The site on this target, a transcriptional regulator from Bacillota (possibly a single domain of it), posed a problem of mixed chemistry. Its largely helical surface placed nonpolar and aromatic groups among numerous acidic side chains. Covering nonpolar surface is generally favorable, whereas stripping water from a charge is costly unless a partner compensates.

Target sequence: MLDSQLHFLLLRCYNNTSRLVSQRTQKVGLLSGQPKILECLLDQDGRTPKELGLMCALDKSTITSLLAKMERQELVRRVTQDSDRRSVRIYLTDLGREKAYQVIEIFHDVDEMALQGLSQEERGALIQSLQSVLKSLEGITHA

Starting sequence of the 64-residue minibinder: DPIESFLKYLEFLDRQFARNVERYLSGELSEEEYKKQLRIQIRFLKKIVKRFIREAEEEEKKKQ

A model of the two together, with the target as the first chain:
Amino acid sequence: MLDSQLHFLLLRCYNNTSRLVSQRTQKVGLLSGQPKILECLLDQDGRTPKELGLMCALDKSTITSLLAKMERQELVRRVTQDSDRRSVRIYLTDLGREKAYQVIEIFHDVDEMALQGLSQEERGALIQSLQSVLKSLEGITHA
Amino acid sequence: DPIESFLKYLEFLDRQFARNVERYLSGELSEEEYKKQLRIQIRFLKKIVKRFIREAEEEEKKKQ
């Protein structure tokens, strides 16, 4: 029925994992959306707000508001480019980097809770299938 | 499985160490910035090692 359809499973899995993540990240002083930004910057520091919005699936107003709050929390800093003051790059502070590692652990814990009923072989197969689905979707949205 | 979880953390952290070295050698990070980031990475490594030991001991108790 609905629970055998891809679009419904993705919705329910996303909502449930997001709730579990938020419950844990709030305890370390992070707002919804901020953990994704920290993860992206830990992956590659110095991204622009536009790049962060695209990677984190956040609209412009949301990314702007979150980054302003993160800057006030001393989690990130802004650096302007030499020749273009409109070109701003976002970097983790030391505190932001420490929080980012806490986020990595939280994400790992939530993933493990979601996958605990699967064998290691089943987990590998699931990840590969999801990667194929993602590749197909990205091919359509970029075509 | 505590071993698989630990290995995932190690693989992630290894990539972080390598990236930090590249940023230092390229001049993006000063020596002081590199050392600060390395200390943070080592602190995280210590945490996941302690976690692995605890989880491995708990797994051993379950088999007894």

All structures and binding effects described here were inferred by computation, and none was observed experimentally.

In the starting model, the binder's first helix ran from target H108 past Y101 and L42 to the loop bearing D45. Its second helix lay along the target helix spanning D94 to D109. Each candidate was made from the running best, initially this starting design.

## Candidate 1

K8L changed a first-helix lysine that grazed target H108 and E112. In the second helix, R43L replaced an arginine salt-bridged to target E98, and R51M one bridged to target E105 and D109. In this variant, the predicted interaction was greatly weakened, and the starting design was retained. No reliable binding arrangement emerged. Lost charge pairing was a plausible cause, although the individual effects were not separated.

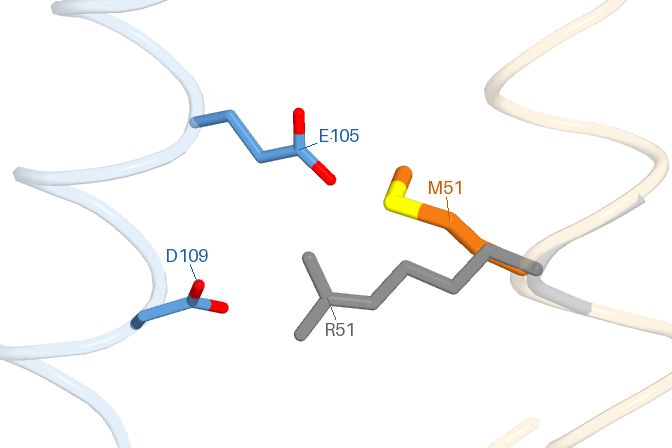
R51M near target E105 and D109, overlaid on the earlier design's pose, with the old side chain gray, the new one orange and target residues blue. These views use one predicted model apiece and draw its polar contacts as dashes; a bond that most other predictions lack is treated as absent in the text.

## Candidate 2

S5F replaced a first-helix serine that hydrogen-bonded to target H108. Carrying S5F, the binder was predicted to be impaired relative to the running best, and the mutation was dropped. The variant could not be placed with confidence. Phenylalanine lacks serine's hydroxyl and may also have been too bulky here.

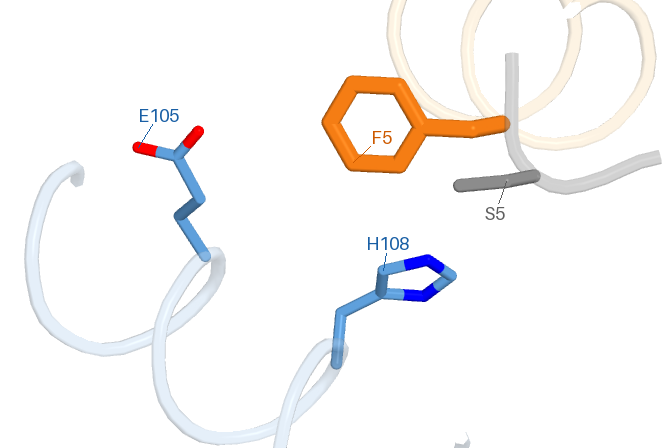
S5F beside target E105 and H108.

## Candidate 3

K36R changed a second-helix lysine that rested against target D94. With K36R applied, modelled binding was enhanced, and this candidate became the running best. The arginine formed a salt bridge with D94, probably because its longer reach and broad guanidinium group suited the carboxylate.

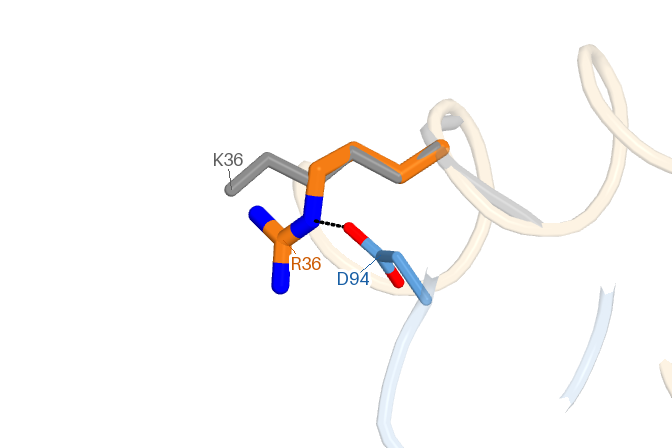
K36R beside target D94.

## Candidate 4

R43M replaced the second-helix arginine paired with target E98. The model indicated impaired binding, and the arginine was kept. Methionine found no stable partner, and binder Q16 and Q41 lost their hydrogen bonds to target Y101, although binder L13 gained contact with that ring. A neutral side chain apparently could not substitute for the charge pair.

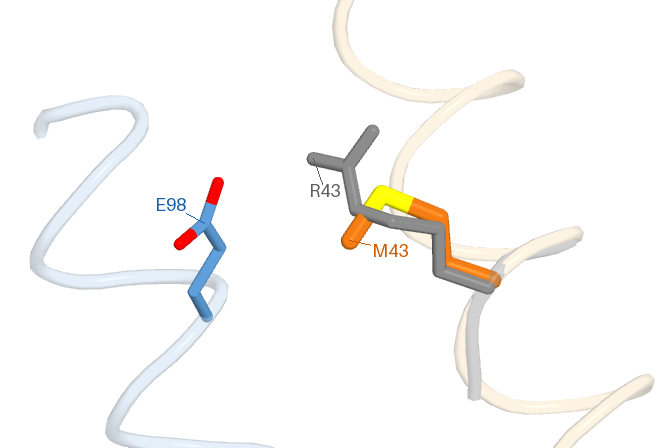
R43M with target E98.

## Candidate 5

In the second helix, F44Q replaced a ring lying against target Y101, and R51E reversed the charge facing target E105 and D109. Together they were predicted to make the binder bind far worse, and neither was retained. The complex had no dependable geometry. Lost aromatic packing, repulsion between carboxylates, or both could have been responsible.

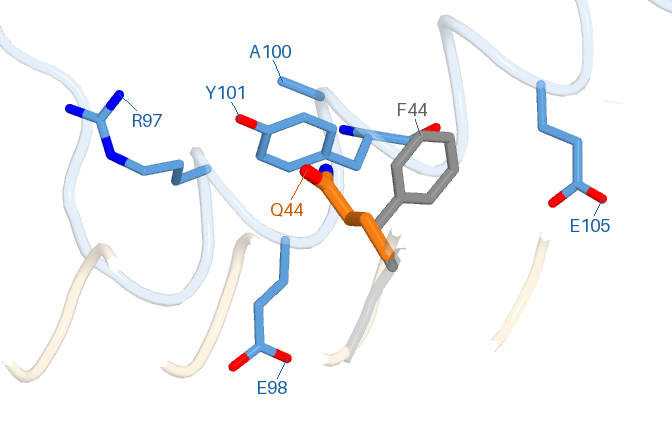
F44Q, overlaid on the earlier design's pose, amid target R97, E98, Y101 and E105.

## Candidate 6

E4M, Y9W and R23E altered the first helix, where E4 touched target Q120, Y9 lay against target E105 and H108, and R23 paired with target D45 near the like-charged R97. The mutations made computed binding weaker and were discarded. Tryptophan additionally reached target I104, but methionine only brushed Q120 and the new glutamate had no steady partner. Binder Q41 also lost its hydrogen bond to target Y101. These losses may have outweighed any added packing.

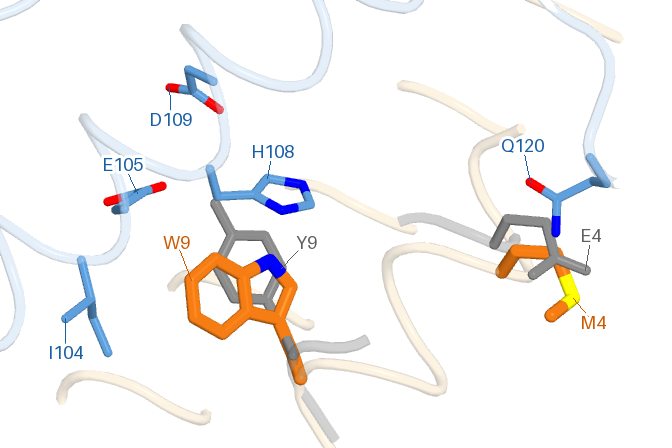
Y9W and E4M with target I104, E105, H108 and Q120.

## Candidate 7

L13E changed a first-helix leucine in marginal contact with target Y101, and E28P a loop glutamate that skimmed target Y91. In this variant, the modelled interaction was severely weakened, so the running best stood. No trustworthy pose was obtained, and such light original contacts did not explain the result. A charge near nonpolar surface or a constrained loop might have disturbed the binder's fold.

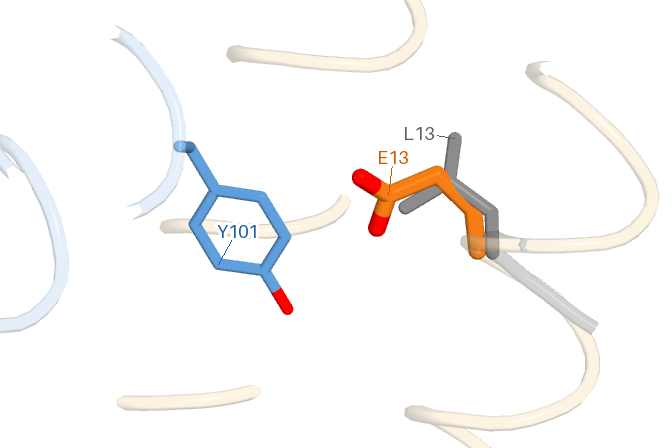
L13E near target Y101, overlaid on the earlier design's pose.

## Candidate 8

I40T replaced a second-helix isoleucine nestled among target D94, R97, E98 and Y101. Carrying I40T, the binder was impaired in predicted binding, and isoleucine was retained. Threonine lost contact with D94 while keeping the others. Being smaller and more polar, it probably filled this space less well.

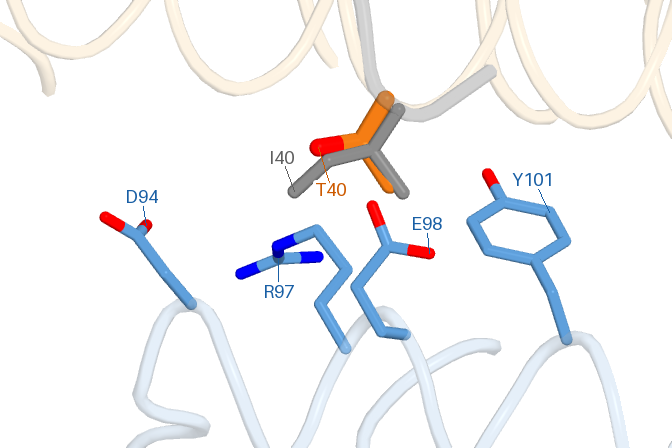
I40T among target D94, R97, E98 and Y101.

## Candidate 9

R15K and R19Q altered the first helix, where R15 had no steady partner and R19 now only grazed target D43 and Q44. K47H replaced a second-helix lysine salt-bridged to target E105. With these applied, binding was expected to be enhanced, and all three entered the running best.

Binder Q19 hydrogen-bonded to the backbone of target D43, and binder H47 to target E105, while K15 remained unengaged. Binder S5 also settled against target H108. The new hydrogen bonds may have helped, but no mutation was tested alone.

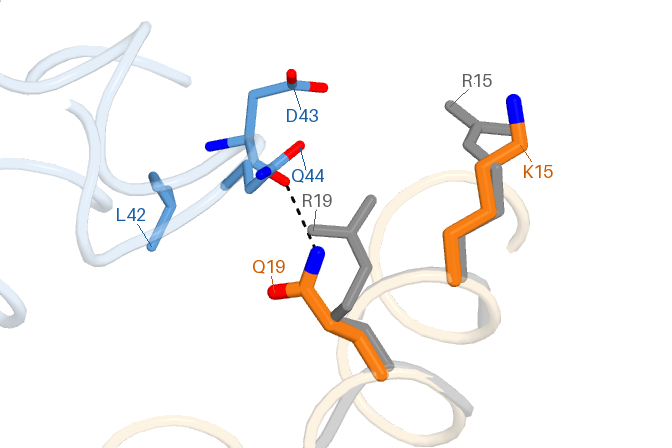
R19Q and R15K with target L42, D43 and Q44.

## Candidate 10

K8Y replaced a first-helix lysine that by now touched target H108 and paired with target E112. Y9F removed the hydroxyl from the neighboring ring, which lay against target E105 and H108. The model returned improved binding, and both mutations were carried forward. Tyrosine kept the H108 contact without the salt bridge, and phenylalanine kept its predecessor's partners. A more aromatic, less polar environment for target H108 was a possible explanation, with the credit unresolved.

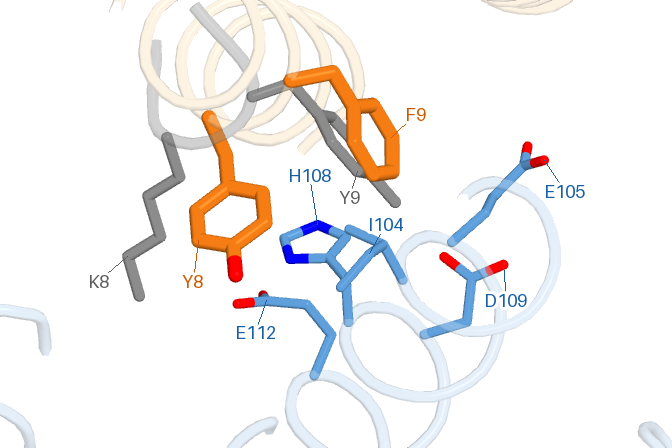
Y9F and K8Y with target E105, H108 and E112.

## Candidate 11

Q37H changed a second-helix glutamine lying against target R97. The binder was predicted to bind about as well as before, and the running best was unchanged. Histidine made the same contact, suggesting that either polar side chain could serve.

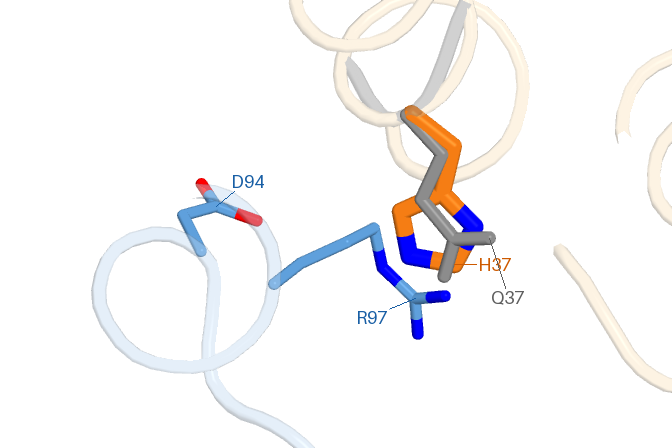
Q37H near target D94 and R97.

## Candidate 12

F9Q replaced the first-helix ring covering target E105 and H108. It made predicted binding much weaker and was rejected. Glutamine merely brushed target I104, E105 and H108, and binder S5 lost both its hydrogen bond and its packing with H108. The ring therefore seemed to supply contact surface and help seat this end of the helix.

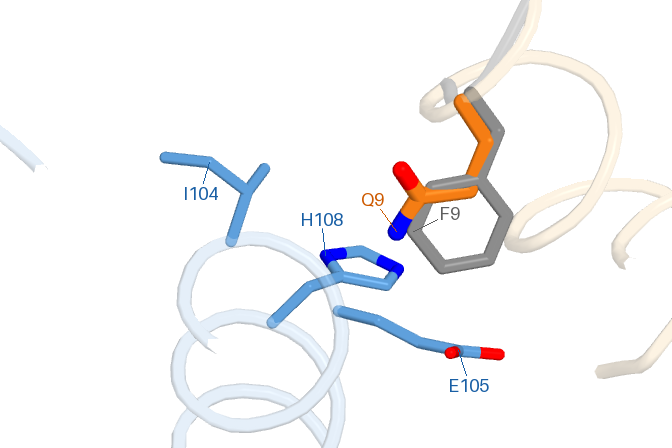
F9Q with target I104, E105 and H108.

## Candidate 13

F9T and F12V shrank first-helix rings, the former against target E105 and H108, the latter against target L42, Y101 and I104. Q41V replaced a second-helix glutamine hydrogen-bonded to target Y101. In this variant, the computed interaction was greatly weakened, and none of the mutations was kept.

Binder T9 had no stable contact, V12 retained only target I104, and V41 scarcely reached target Y101. Binder S5 and Q16 also lost their hydrogen bonds. The short, branched side chains probably left the interface underfilled.

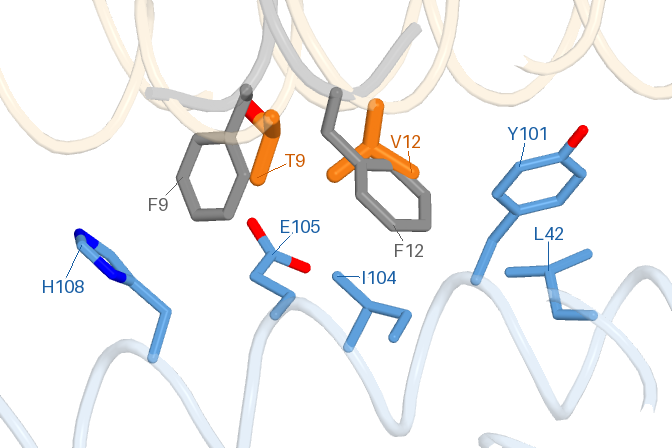
F12V and F9T with target L42, Y101, I104, E105 and H108.

## Candidate 14

Q37H, at the contact with target R97, was combined with E55D at a second-helix position lacking a steady partner. Carrying both, the binder was essentially unchanged in predicted binding, and neither was adopted. Histidine now hydrogen-bonded to R97, and binder E4 to target Q120, while the aspartate remained unengaged. The added bonds perhaps did little more than replace bonds to water.

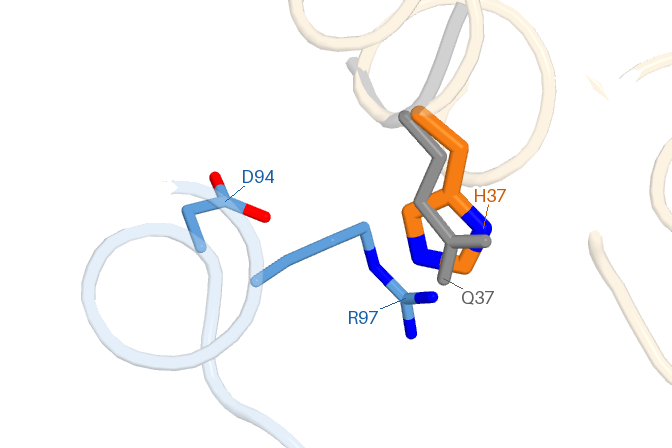
Q37H alongside target D94 and R97.

## Candidate 15

E28L changed the loop residue skimming target Y91. In the second helix, I40Y replaced the isoleucine among target D94, R97, E98 and Y101, and F44M the ring against Y101. With these applied, modelled binding was sharply reduced, and the running best stood.

Methionine still met target Y101, but leucine had no stable contact and the new tyrosine only grazed target R97. Binder Q41 lost its hold on target Y101, and binder R23 its bridge to target D45. Tyrosine may have been too large, though its effect was not isolated.

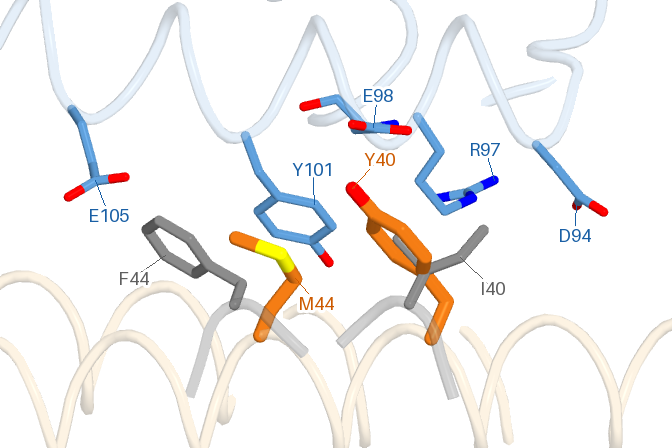
I40Y and F44M with target D94, R97, E98 and Y101.

## Candidate 16

F9Y restored the hydroxyl on the ring facing target E105 and H108, and E33G removed a second-helix side chain that brushed target R77. The model indicated impaired binding, and both were discarded. Tyrosine kept the ring's contacts, glycine had no steady partner, and binder S5 lost its packing against target H108. The hydroxyl, glycine's tendency to destabilize helices, or both may have contributed.

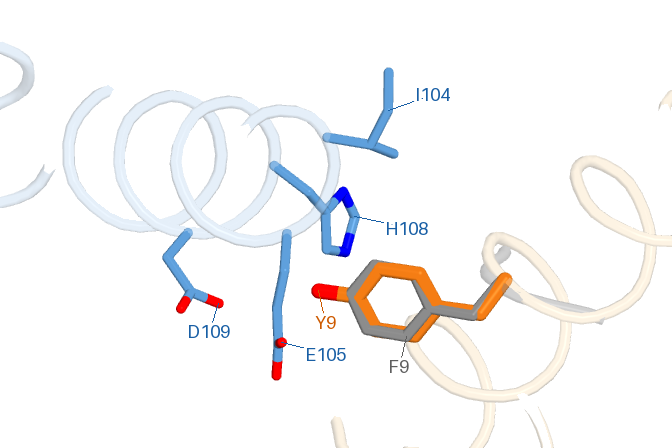
F9Y with target I104, E105, H108 and D109.

## Final design and site preferences

The overall best was candidate 10, carrying K8Y, Y9F, R15K, R19Q, K36R and K47H. It was predicted to bind far better than the starting design, with a confidently modelled interface.

Final sequence: DPIESFLYFLEFLDKQFAQNVERYLSGELSEEEYKRQLRIQIRFLKHIVKRFIREAEEEEKKKQ

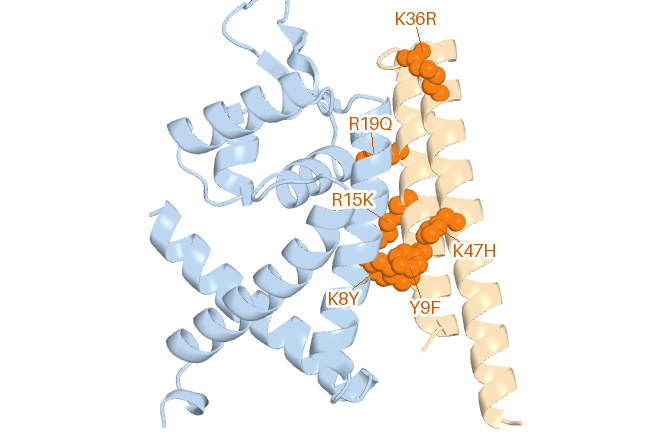
The final complex, with the target pale blue, the binder pale orange and side chains differing from the start as orange spheres.

The predictions favored a nonpolar center: binder F9 against target E105 and H108, F12 against target L42, Y101 and I104, and F44 and the medium-sized aliphatic I40 against target Y101. Around it they favored hydrogen-bonding side chains, with binder S5 at target H108, Q16 and Q41 at target Y101, and, as part of a joint change, Q19 at target D43 and H47 at target E105. Binder arginines 23, 36, 43 and 51 complemented target D45, D94, E98 and the E105/D109 pair, respectively.

Single mutations argued against a bulky ring at binder position 5, a polar replacement for F9 or I40, and loss of the charge at 43. Combined mutations suggested, less directly, avoiding shrunken central side chains, an oversized residue at 40, and carboxylates facing the target's acidic residues.